# Reshaping a minibinder against D-alanyl-D-alanine dipeptidase

The target, a bacterial D-alanyl-D-alanine dipeptidase: MHAVWAAALLATAAARTYGPEKLPEVADAADPLVDALSVVPKLIVDLRYATSNNFAGRPLYPKDTDCLLRRSVAERLARAARTLAKEHLRLVAWDCLRSPEAQLALWKAHPQPGAVAEPGRGSLHERGVAVDVGLADEKGEPVELPTPFDTFGAAAAADAPLPEGPAKRHRDLLVAAMRSAGFRPNPKEWWHYSRLYGWRWPVATSQTPRASSATK

The starting minibinder, 94 residues long: MDELKRMVKFRKIFEELYEQKNPEFNKEYRKIKKKYHKKIDELYEKIKDEDEFEKEFNKLEDEENKELMKLKDKRLSEKEIDEIAEKALKKVLK

In silico complex, binder last:
């Protein structure tokens, strides 16, 4: 068990693009992409790059883009959703699997340093192991949050100092629920969560073949 | 399936073009990645507590990023990277 984890971790991080040639990868088909709604039915899907509601003011994804995530990630998101439901909150998915076109566009808009991964490096979103989330109330209406999505800078940090109030309460609830579900929070972006060993997953090449999941 | 195939094809083409133009950077980059992957493996074997492991993992990631930033002068320019990425996208769309 211990050795399997370590080998899979090293292989994913190093495979093909930038790392050691011999490290094993998590098998793509062993953790296929699924539609997050099929696993988290009360998830609100508001993919900001599939609409004009983003920094570019125009769609970067096709309008019919689904929120695709690795199955293991969607299952963790379901656990976080159950925790947040006890607080009368629903998860909103702002980004999921990211296309190469979107990755390039984001990088051009925020080229350095460290804001967005270079195209072709295989970001965690391109691997299907990262999700950007916010919160809504039970009716699906906006709640107070620290910053708008895609805000860069110190105010976006997962632990940024905030005055007592709804925004701090919602951020802290979100972070706690996501951590408890098995996600690693991005220290610089309160909305971004991933598998702790996310780079051991390859850039995604397979999706669940079930016909019923294709109804979307 | 087309989207997933495009993602994989794009990455392969981009990597090939980058390696052709900047093999020295990629050599140093791979050396740093191998170093930190080994450190992460050792960390995983030493620390059983998930919170403690994550804290130490974050420290290693920060150290790795600092080392990768020392390679910034060996990178292709942002313009060159953009040109390679656009070329890769065109090849994928064909």
């Amino acid at each position: 068990m211990h050795a399997v984890w370590a080998a899979a971790l090293l292989a994913t991080a190093a495979a093909r693009t930038y790392g050691p040639e011999k490290l094993p990868e998590v098998a793509d088909a062993a953790d296929p992409l699924v539609d997050a709604l099929s696993v988290v039915p009360k998830l609100i899907v508001d993919l900001r790059y599939a609409t004009s509601n983003n920094f570019a003011g125009r769609p970067l994804y096709p309008k019919d883009t689904d929120c695709l995530l690795r199955r293991s990630v969607a299952e963790r998101l379901a656990r976080a959703a159950r925790t947040l439901a006890k607080e009368h909150l629903r998860l909103v998915a702002w980004d999921c699997l990211r296309s190469p076109e979107a990755q390039l566009a984001l990088w051009k808009a925020h080229p350095q340093p460290g804001a967005v991964a270079e195209p072709g490096r295989g970001s965690l979103h391109e691997r299907g192991v990262a999700v950007d989330v916010g919160l809504a109330d039970e009716k699906g209406e906006p709640v107070e949050l620290p910053t708008p999505f895609d805000t860069f800078g110190a105010a976006a940090a997962a632990d940024a100092p905030l005055p007592e109030g709804p925004a701090k309460r919602h951020r802290d609830l979100l972070v706690a629920a996501m951590r408890s579900a098995g996600f690693r929070p991005n220290p610089k972006e309160w909305w971004h969560y991933s598998r702790l060993y996310g780079w051991r997953w390859p850039v995604a090449t397979s999706q669940t073949p079930r016909a019923s999941s294709a109804t979307k | 399936m087309d989207e997933l195939k495009r993602m994989v094809k794009f990455r392969k083409i981009f990597e090939e073009l980058y390696e052709q133009k900047n093999p020295e950077f990629n050599k140093e980059y791979r050396k740093i990645k191998k170093k930190y992957h080994k450190k992460i493996d050792e960390l995983y074997e030493k620390i059983k507590d998930e919170d403690e492991f994550e804290k130490e993992f974050n420290k290693l990631e920060d150290e790795e990023n600092k080392e990768l930033m020392k390679l910034k002068d060996k990178r292709l320019s942002e313009k060159e990277i953009d040109e390679i990425a656009e070329k890769a996208l065109k090849k994928v769309l064909k």

At the outset, binder helix 1 laid hydrophobic side chains against target Leu33, Leu97, Pro100 and Pro119. Helix 2 lay near the target's N-terminal segment, helix 3 faced target Arg179, Arg184, Leu196, Tyr197 and Trp199, and helix 4 met target Leu104, Trp107 and Lys108.

All structures and outcomes here were computed, and none was confirmed by experiment. Each design added several substitutions to the running best and was compared with it, so explanations for individual residues are inferences.

## Helices 1 and 2 and their neighbours

The first design combined p.Tyr18Phe in helix 1 with p.Glu45Thr in helix 2. It was superior by the score and became the running best. Binder Phe18 rested against target Arg121, which the tyrosine had only grazed, and Thr45 brushed target Pro20 where glutamate had lacked a steady partner. The binder also shifted, bringing its Glu15 onto target Gly120, so the gain may have reflected overall seating.

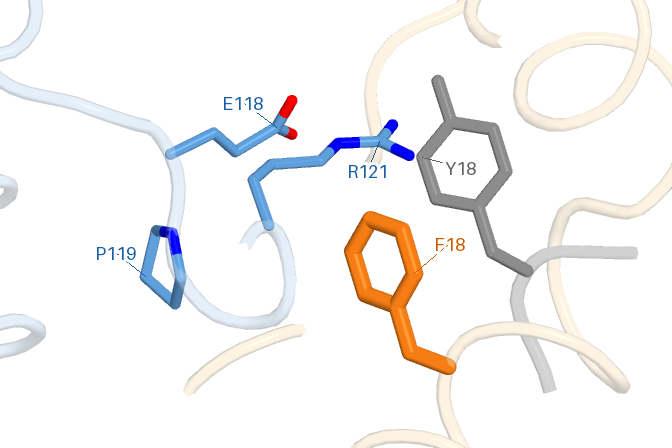
The site of p.Tyr18Phe, with the old side chain in gray, the new one in orange, and target Glu118, Pro119 and Arg121 in blue. Only one of the repeated predictions is pictured each time, with dashes for its possible hydrogen bonds; the text goes by what most predictions agree on, which may be fewer bonds.

Next came p.Asp41Ser and p.Tyr44Lys in helix 2, with p.Glu50His in helix 3. The model rated this design far less likely to bind and could not place it reliably. Binder Tyr44 had leaned on target Tyr197, while Asp41 and Glu50 had made only glancing contacts. Removing two acids and adding a lysine may have suited this arginine-bearing surface poorly.

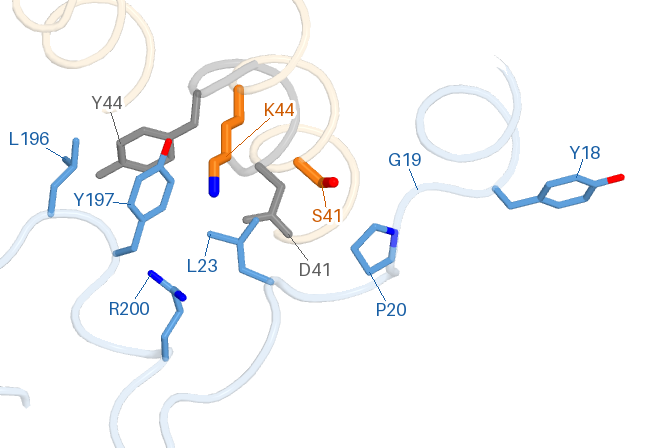
Substitutions p.Tyr44Lys and p.Asp41Ser, with target Leu23, Tyr197 and Arg200.

Within helix 1, p.Arg11Ala, p.Phe14Tyr and p.Glu15Met were together predicted to be very harmful, leaving no dependable pose. Binder Arg11 had contacted target Val203, Phe14 had covered target Pro119 and Gly120, and Glu15 had shared that glycine. Alanine lacks arginine's reach, and a tyrosine hydroxyl may have fitted badly on this largely nonpolar spot.

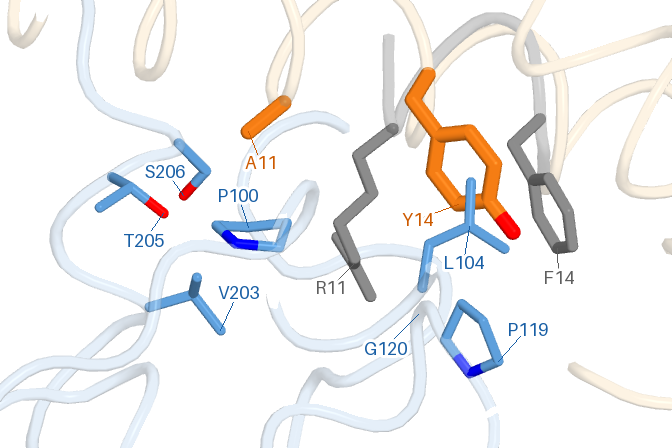
Substitutions p.Arg11Ala and p.Phe14Tyr, with target Pro119, Gly120 and Val203.

Pairing p.His37Arg in helix 2 with p.Phe53Leu in helix 3 gave a far inferior score. Binder residue 37 left target Trp199 for Pro20, and Leu53 met target Leu196 as the pose moved. Losing the contact between histidine and tryptophan plausibly outweighed the new packing.

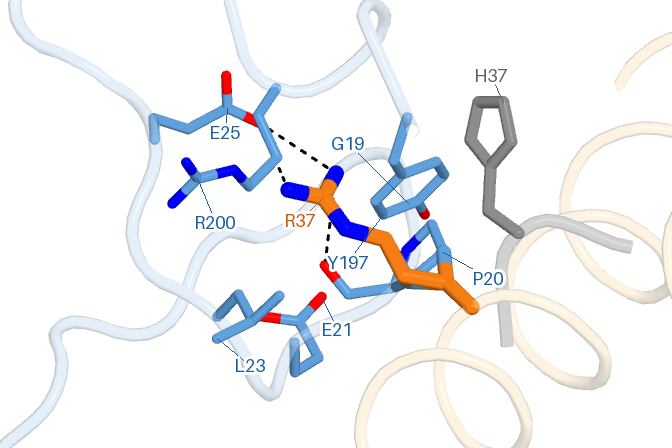
Substitution p.His37Arg, with target Pro20, Tyr197 and Arg200.

## Helices 3 and 4 and the connecting loop

With p.Tyr29Met, p.Asn58Gln and p.Ile84Phe, in helices 2, 3 and 4, binding was far less likely by the model, and the placement was uncertain. Binder Tyr29 had lain against target Arg121, Asn58 had hydrogen-bonded to target Arg184, and Ile84 had lacked a stable contact. Glutamine kept the amide, but its extra length may have misaligned that bond.

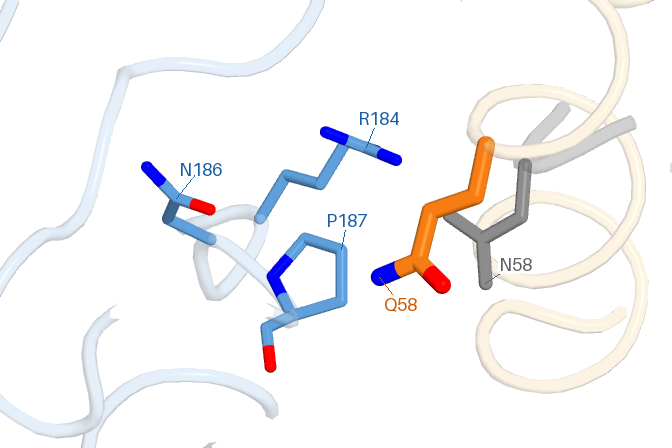
Substitution p.Asn58Gln laid onto the earlier pose, with target Arg184, Asn186 and Pro187.

The combination of p.His37Leu and p.Ile81Val was predicted to do great harm, and no trustworthy complex emerged. Both original residues had touched target tryptophans, binder His37 at Trp199 and Ile81 at Trp107. The replacements were hydrophobic, which suggested that shape and reach mattered too.

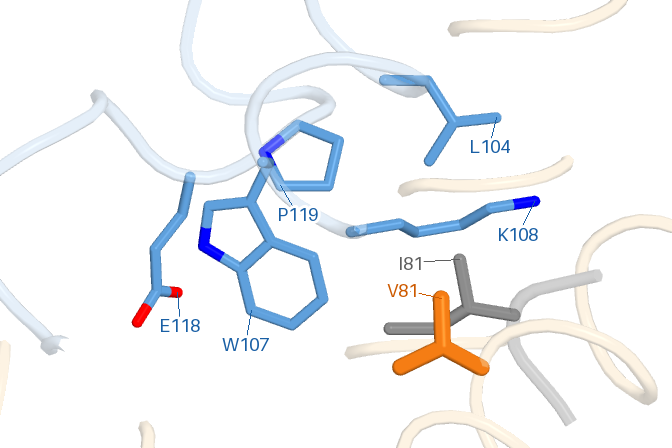
Substitution p.Ile81Val, with target Leu104, Trp107 and Lys108.

A design carrying p.Met7Ser, p.Thr45Met, p.Phe57Tyr and p.Arg75Lys was inferior by the score. Binder Met7 had spanned target Leu97, Ser99 and Pro100, whereas the small serine only skimmed the proline. In the binder's loop, Lys75 kept the salt bridge to target Glu118 but lost arginine's contact with Trp107 and its hydrogen bond to the Pro111 backbone. Binder Tyr57 added target Leu196 and Met45 found no partner, apparently too little compensation.

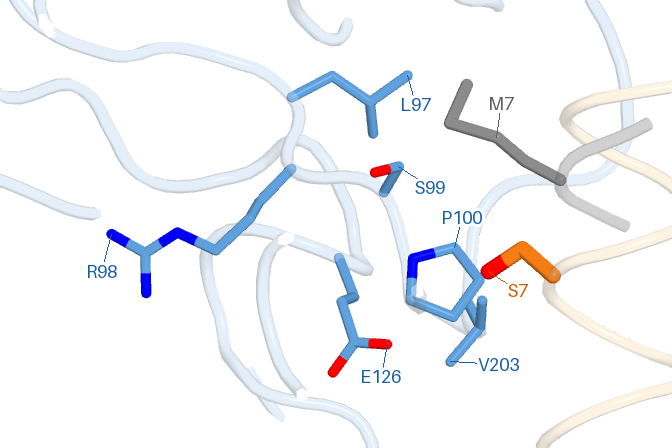
Substitution p.Met7Ser, with target Leu97, Ser99 and Pro100.

## The start of helix 1 and the approach to helix 4

Introducing p.Leu4Gln, p.Asn65Ala and p.Arg75Glu made predicted binding much less likely, with no reliable placement. Binder Leu4 had nestled against target Leu33, Thr205 and Ser206, while Asn65 had scarcely reached target Gly114. Likely liabilities were a polar amide at a hydrophobic contact and an acid at binder position 75 facing target Glu118.

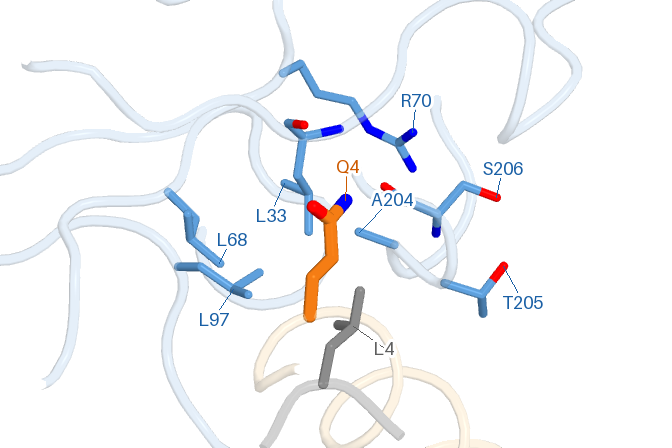
Substitution p.Leu4Gln laid onto the earlier pose, with target Leu33, Thr205 and Ser206.

The set p.Glu3Tyr, p.Arg30Asn and p.Glu78Ile was predicted to be helpful and was carried forward. Binder Tyr3 settled on target Pro62, which glutamate had hardly reached, and aromatic rings often pair well with proline. Binder Asn30 brushed target Arg121, and Ile78 retained the contact with target Lys108. Elsewhere, binder Phe57 gained target Tyr197, while Leu4 lost target Thr205 and Ser206. No substitution could be credited alone.

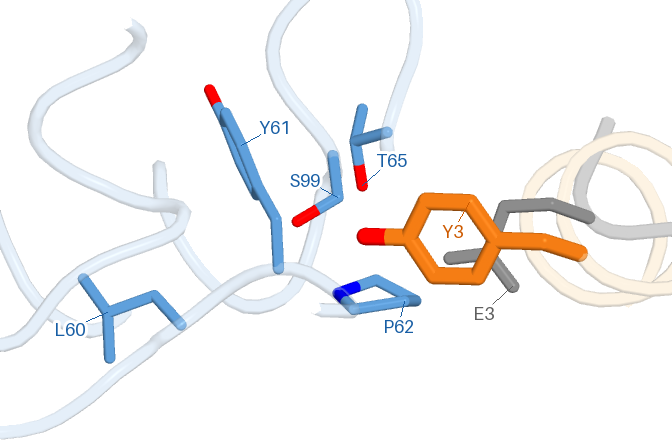
Substitution p.Glu3Tyr, with target Tyr61, Pro62 and Thr65.

On that background, p.Arg75Gly with p.Asp82Tyr scored far below the running best and could not be positioned with confidence. Binder Arg75 had contacted target Trp107 and Pro113 and paired with Glu118, while Asp82 had paired with target Lys108. Neither replacement could form a salt bridge, and glycine may also have loosened the loop.

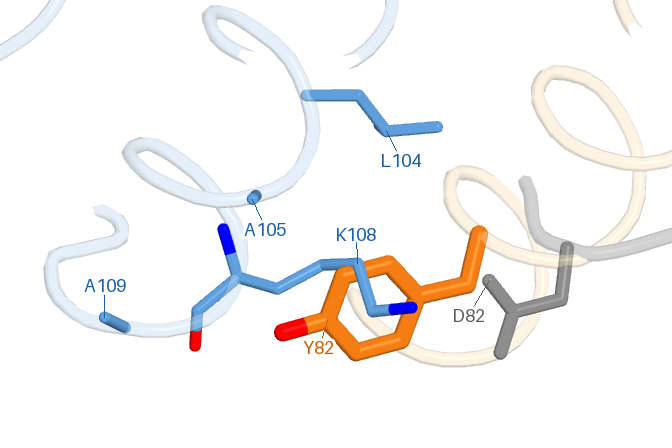
Substitution p.Asp82Tyr laid onto the earlier pose, with target Leu104 and Lys108.

## Polar contacts across helices 1 to 3

The next design brought together p.Phe18Tyr, p.Phe25Tyr, p.Tyr44Lys and p.Glu54Leu. More likely to bind by the model, it became the running best. Binder Phe18 had by then rested on target Pro119, and Phe25 had made only faint contacts. As tyrosines, both hydrogen-bonded to target Glu118, a natural partner for hydroxyls.

Binder Lys44 lost target Leu23 but stayed on Tyr197, despite the like charge of nearby Arg200, so this lysine alone was unlikely to explain the earlier setback. Binder Leu54 gave up a salt bridge to target Arg179, but binder Asp51 took it over, and Asp41 paired with target Arg200.

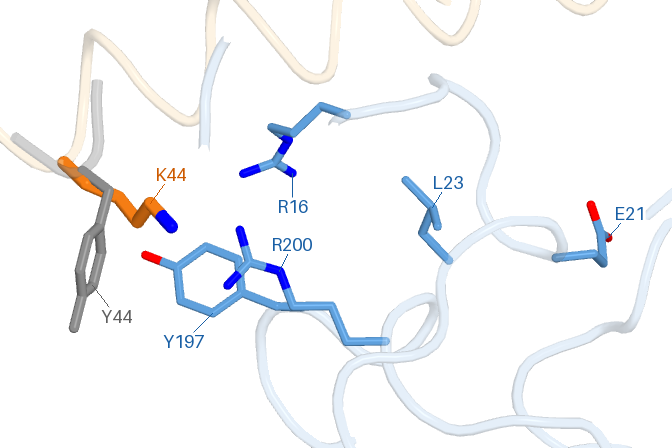
Substitution p.Tyr44Lys, with target Leu23, Tyr197 and Arg200.

For p.Arg11Phe, p.Glu61Trp and p.Asp62Glu, the prediction was severe harm and an unresolved pose. The original residues had formed salt bridges with target Glu126, Arg184 and Lys188, respectively. The aromatic replacements removed charge and added bulk, probably a greater disturbance than lengthening the acid at binder position 62.

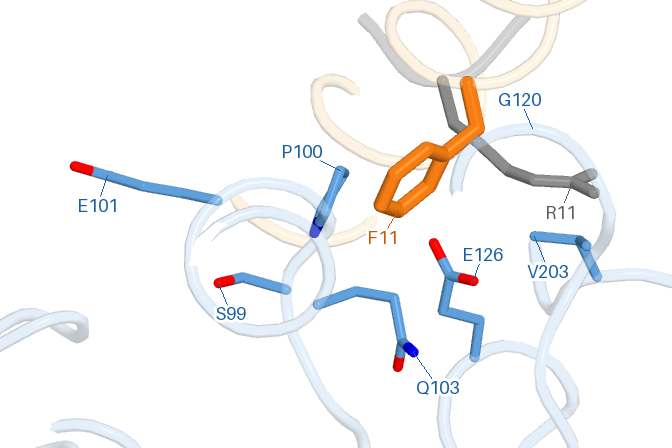
Substitution p.Arg11Phe laid onto the earlier pose, with target Gly120, Glu126 and Val203.

Combining p.Leu4Ile, p.Arg11Val and p.Asp51Asn lowered the modelled likelihood of binding. In a shifted pose, binder Ile4 kept target Leu33 and added Thr205, but Val11 touched target Gly120 in place of Glu126 and Val203. Binder Asn51 held target Arg179 by a hydrogen bond instead of a salt bridge. Lost charge pairing was a plausible cost.

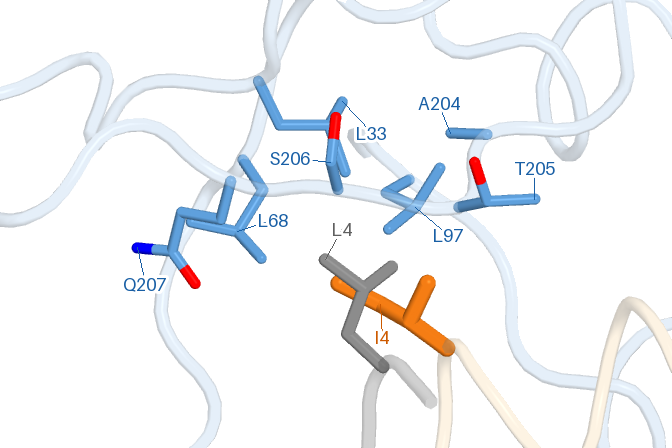
Substitution p.Leu4Ile, with target Leu33, Leu68 and Thr205.

Together, p.Glu15Gln and p.Phe57Arg were predicted to be harmless but no improvement, and they were not kept. Binder Gln15 eased away from target Gly120. Binder Arg57 gave up phenylalanine's contacts with target Tyr197 and Trp199 and remained against the like-charged Arg184. Its new hydrogen bond to the backbone of target Leu196 may have offset those costs.

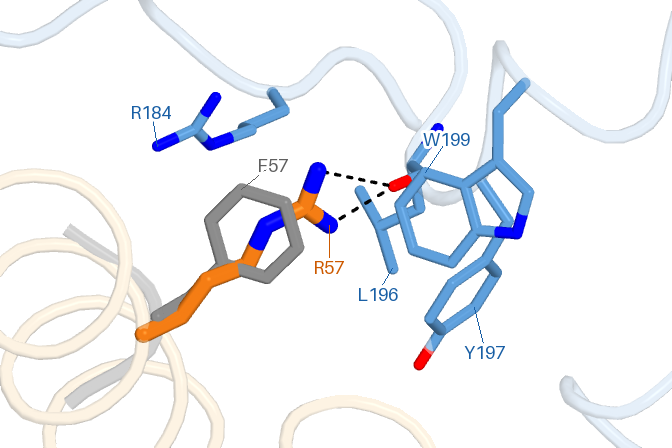
Substitution p.Phe57Arg, with the old binder laid onto the new pose beside target Arg184, Leu196, Tyr197 and Trp199.

## The surfaces facing target Leu33, Arg200 and Lys108

When p.Leu4Ile was paired with p.Lys31Glu in helix 2, the score was inferior. Binder residue 4 still met target Leu33, and residue 31 had no lasting contact in either form. The salt bridge from binder Asp41 to target Arg200 disappeared, but contacts at the substituted positions did not explain the result.

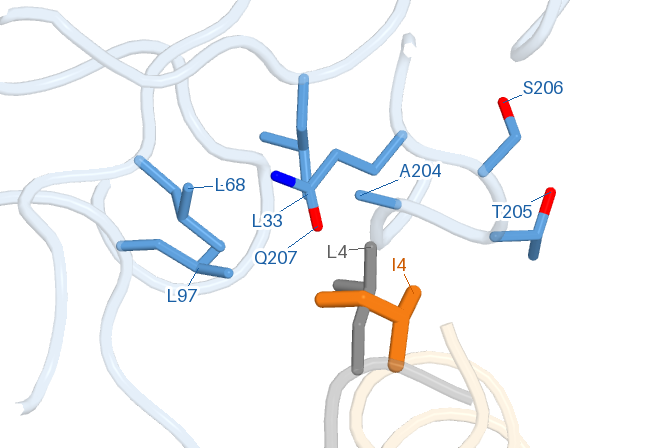
Substitution p.Leu4Ile, with target Leu33, Leu97 and Ser206.

The model judged a design with p.His37Ser, p.Glu50Met, p.Asp51Glu and p.Glu61Asp less likely to bind. Binder Ser37 merely grazed target Arg200, and target Trp199 lost its contacts with binder residues 37, 40 and 57. Binder Glu51 no longer formed a salt bridge to target Arg179. These losses seemed to outweigh binder Met50 reaching target Leu196, even though Asp61 preserved the bridge to target Arg184.

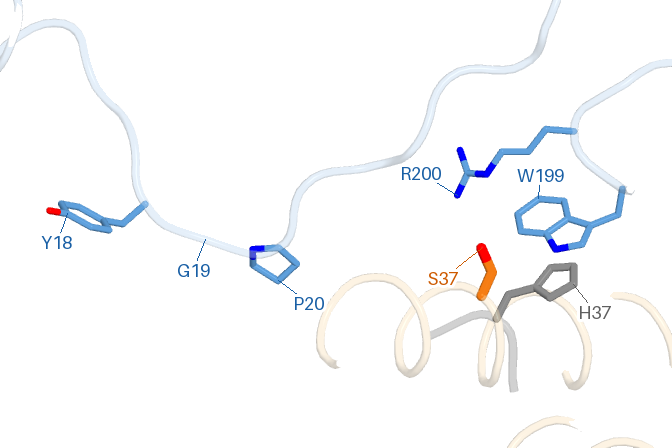
Substitution p.His37Ser, with target Trp199 and Arg200.

The substitutions p.Asp41Glu, p.Glu61Pro and p.Asp82Ile were predicted to be strongly harmful. The binder moved, and these positions lost their salt bridges to target Arg200, Arg184 and Lys108, respectively, although Ile82 still lay against the lysine. Proline may also have distorted helix 3.

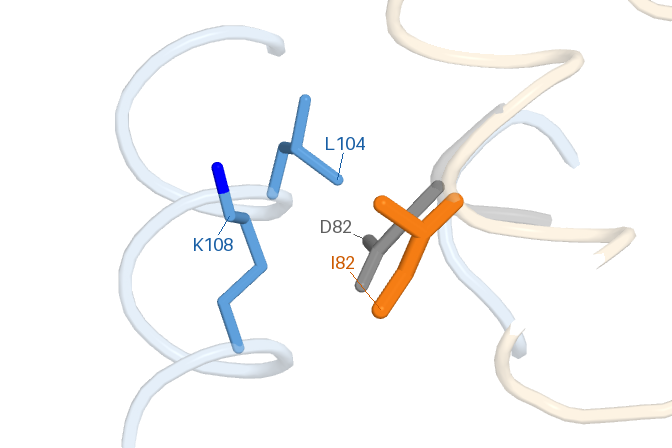
Substitution p.Asp82Ile, with the old binder laid onto the new pose beside target Leu104 and Lys108.

In helix 1, p.Tyr3Leu, p.Met7Phe and p.Arg11Tyr produced a design far inferior by the score. Binder Leu3 lost target Pro62, and Phe7 kept target Ser99 and Pro100 but not Leu97. Binder Tyr11 hydrogen-bonded to the backbone of target Gly120 and touched Gly122 and Val203, but the Glu126 salt bridge was gone, as was the one from binder Asp41 to target Arg200. The new contacts apparently could not replace the old.

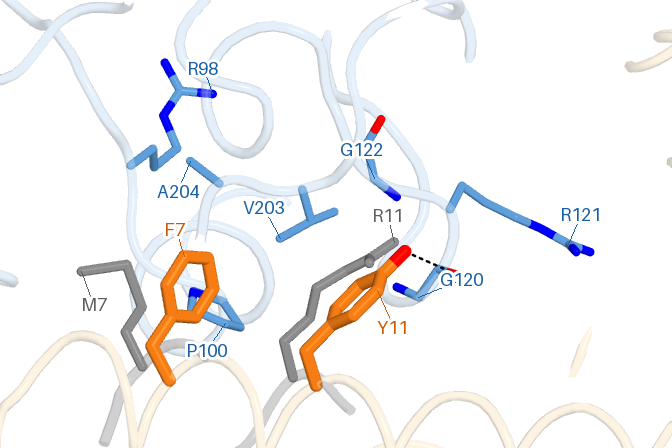
Substitutions p.Arg11Tyr and p.Met7Phe, with target Pro100, Gly120, Gly122 and Val203.

## The whole interface

The overall best was the design that introduced p.Phe18Tyr, p.Phe25Tyr, p.Tyr44Lys and p.Glu54Leu. It inherited p.Glu3Tyr, p.Arg30Asn, p.Glu45Thr and p.Glu78Ile, while position 18 had returned to its starting tyrosine. It was far superior to the start by the score, with a confidently predicted interface.

Its sequence: MDYLKRMVKFRKIFEELYEQKNPEYNKEYNKIKKKYHKKIDELKTKIKDEDEFLKEFNKLEDEENKELMKLKDKRLSIKEIDEIAEKALKKVLK

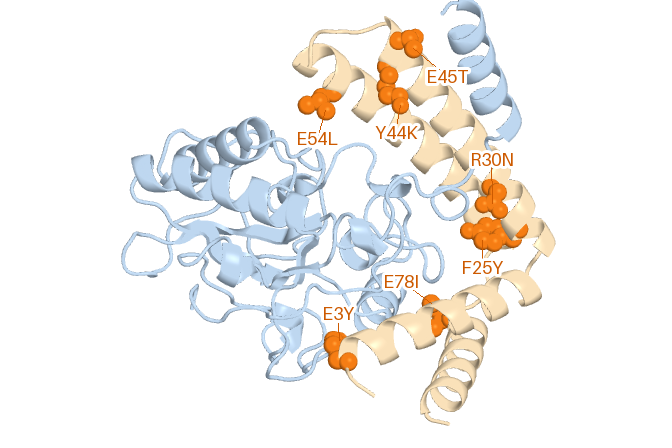
The final complex, with the target in pale blue, the binder in pale orange, and side chains that differ from the start as orange spheres.

Although no substitution was tested alone, the predictions favored a recognizable pattern. Helix 1 did best with Tyr3 on target Pro62, Leu4 on target Leu33, a flexible Met7 across target Leu97 and Pro100, and Phe14 on target Pro119. Hydroxyl-bearing rings at binder positions 18 and 25 suited target Glu118, and binder His37 suited target Trp199. Binder position 57 was more permissive, accepting phenylalanine or arginine.

The predictions also favored complementary charges: binder Arg11 opposite target Glu126, and acids at binder positions 41, 51, 61, 62 and 82 opposite target Arg200, Arg179, Arg184, Lys188 and Lys108, respectively. They favored keeping binder Arg75 beside target Trp107. They argued against neutralizing these charges, lengthening the aspartates, replacing binder His37, putting polar residues at binder positions 4 and 7, or introducing proline into helix 3.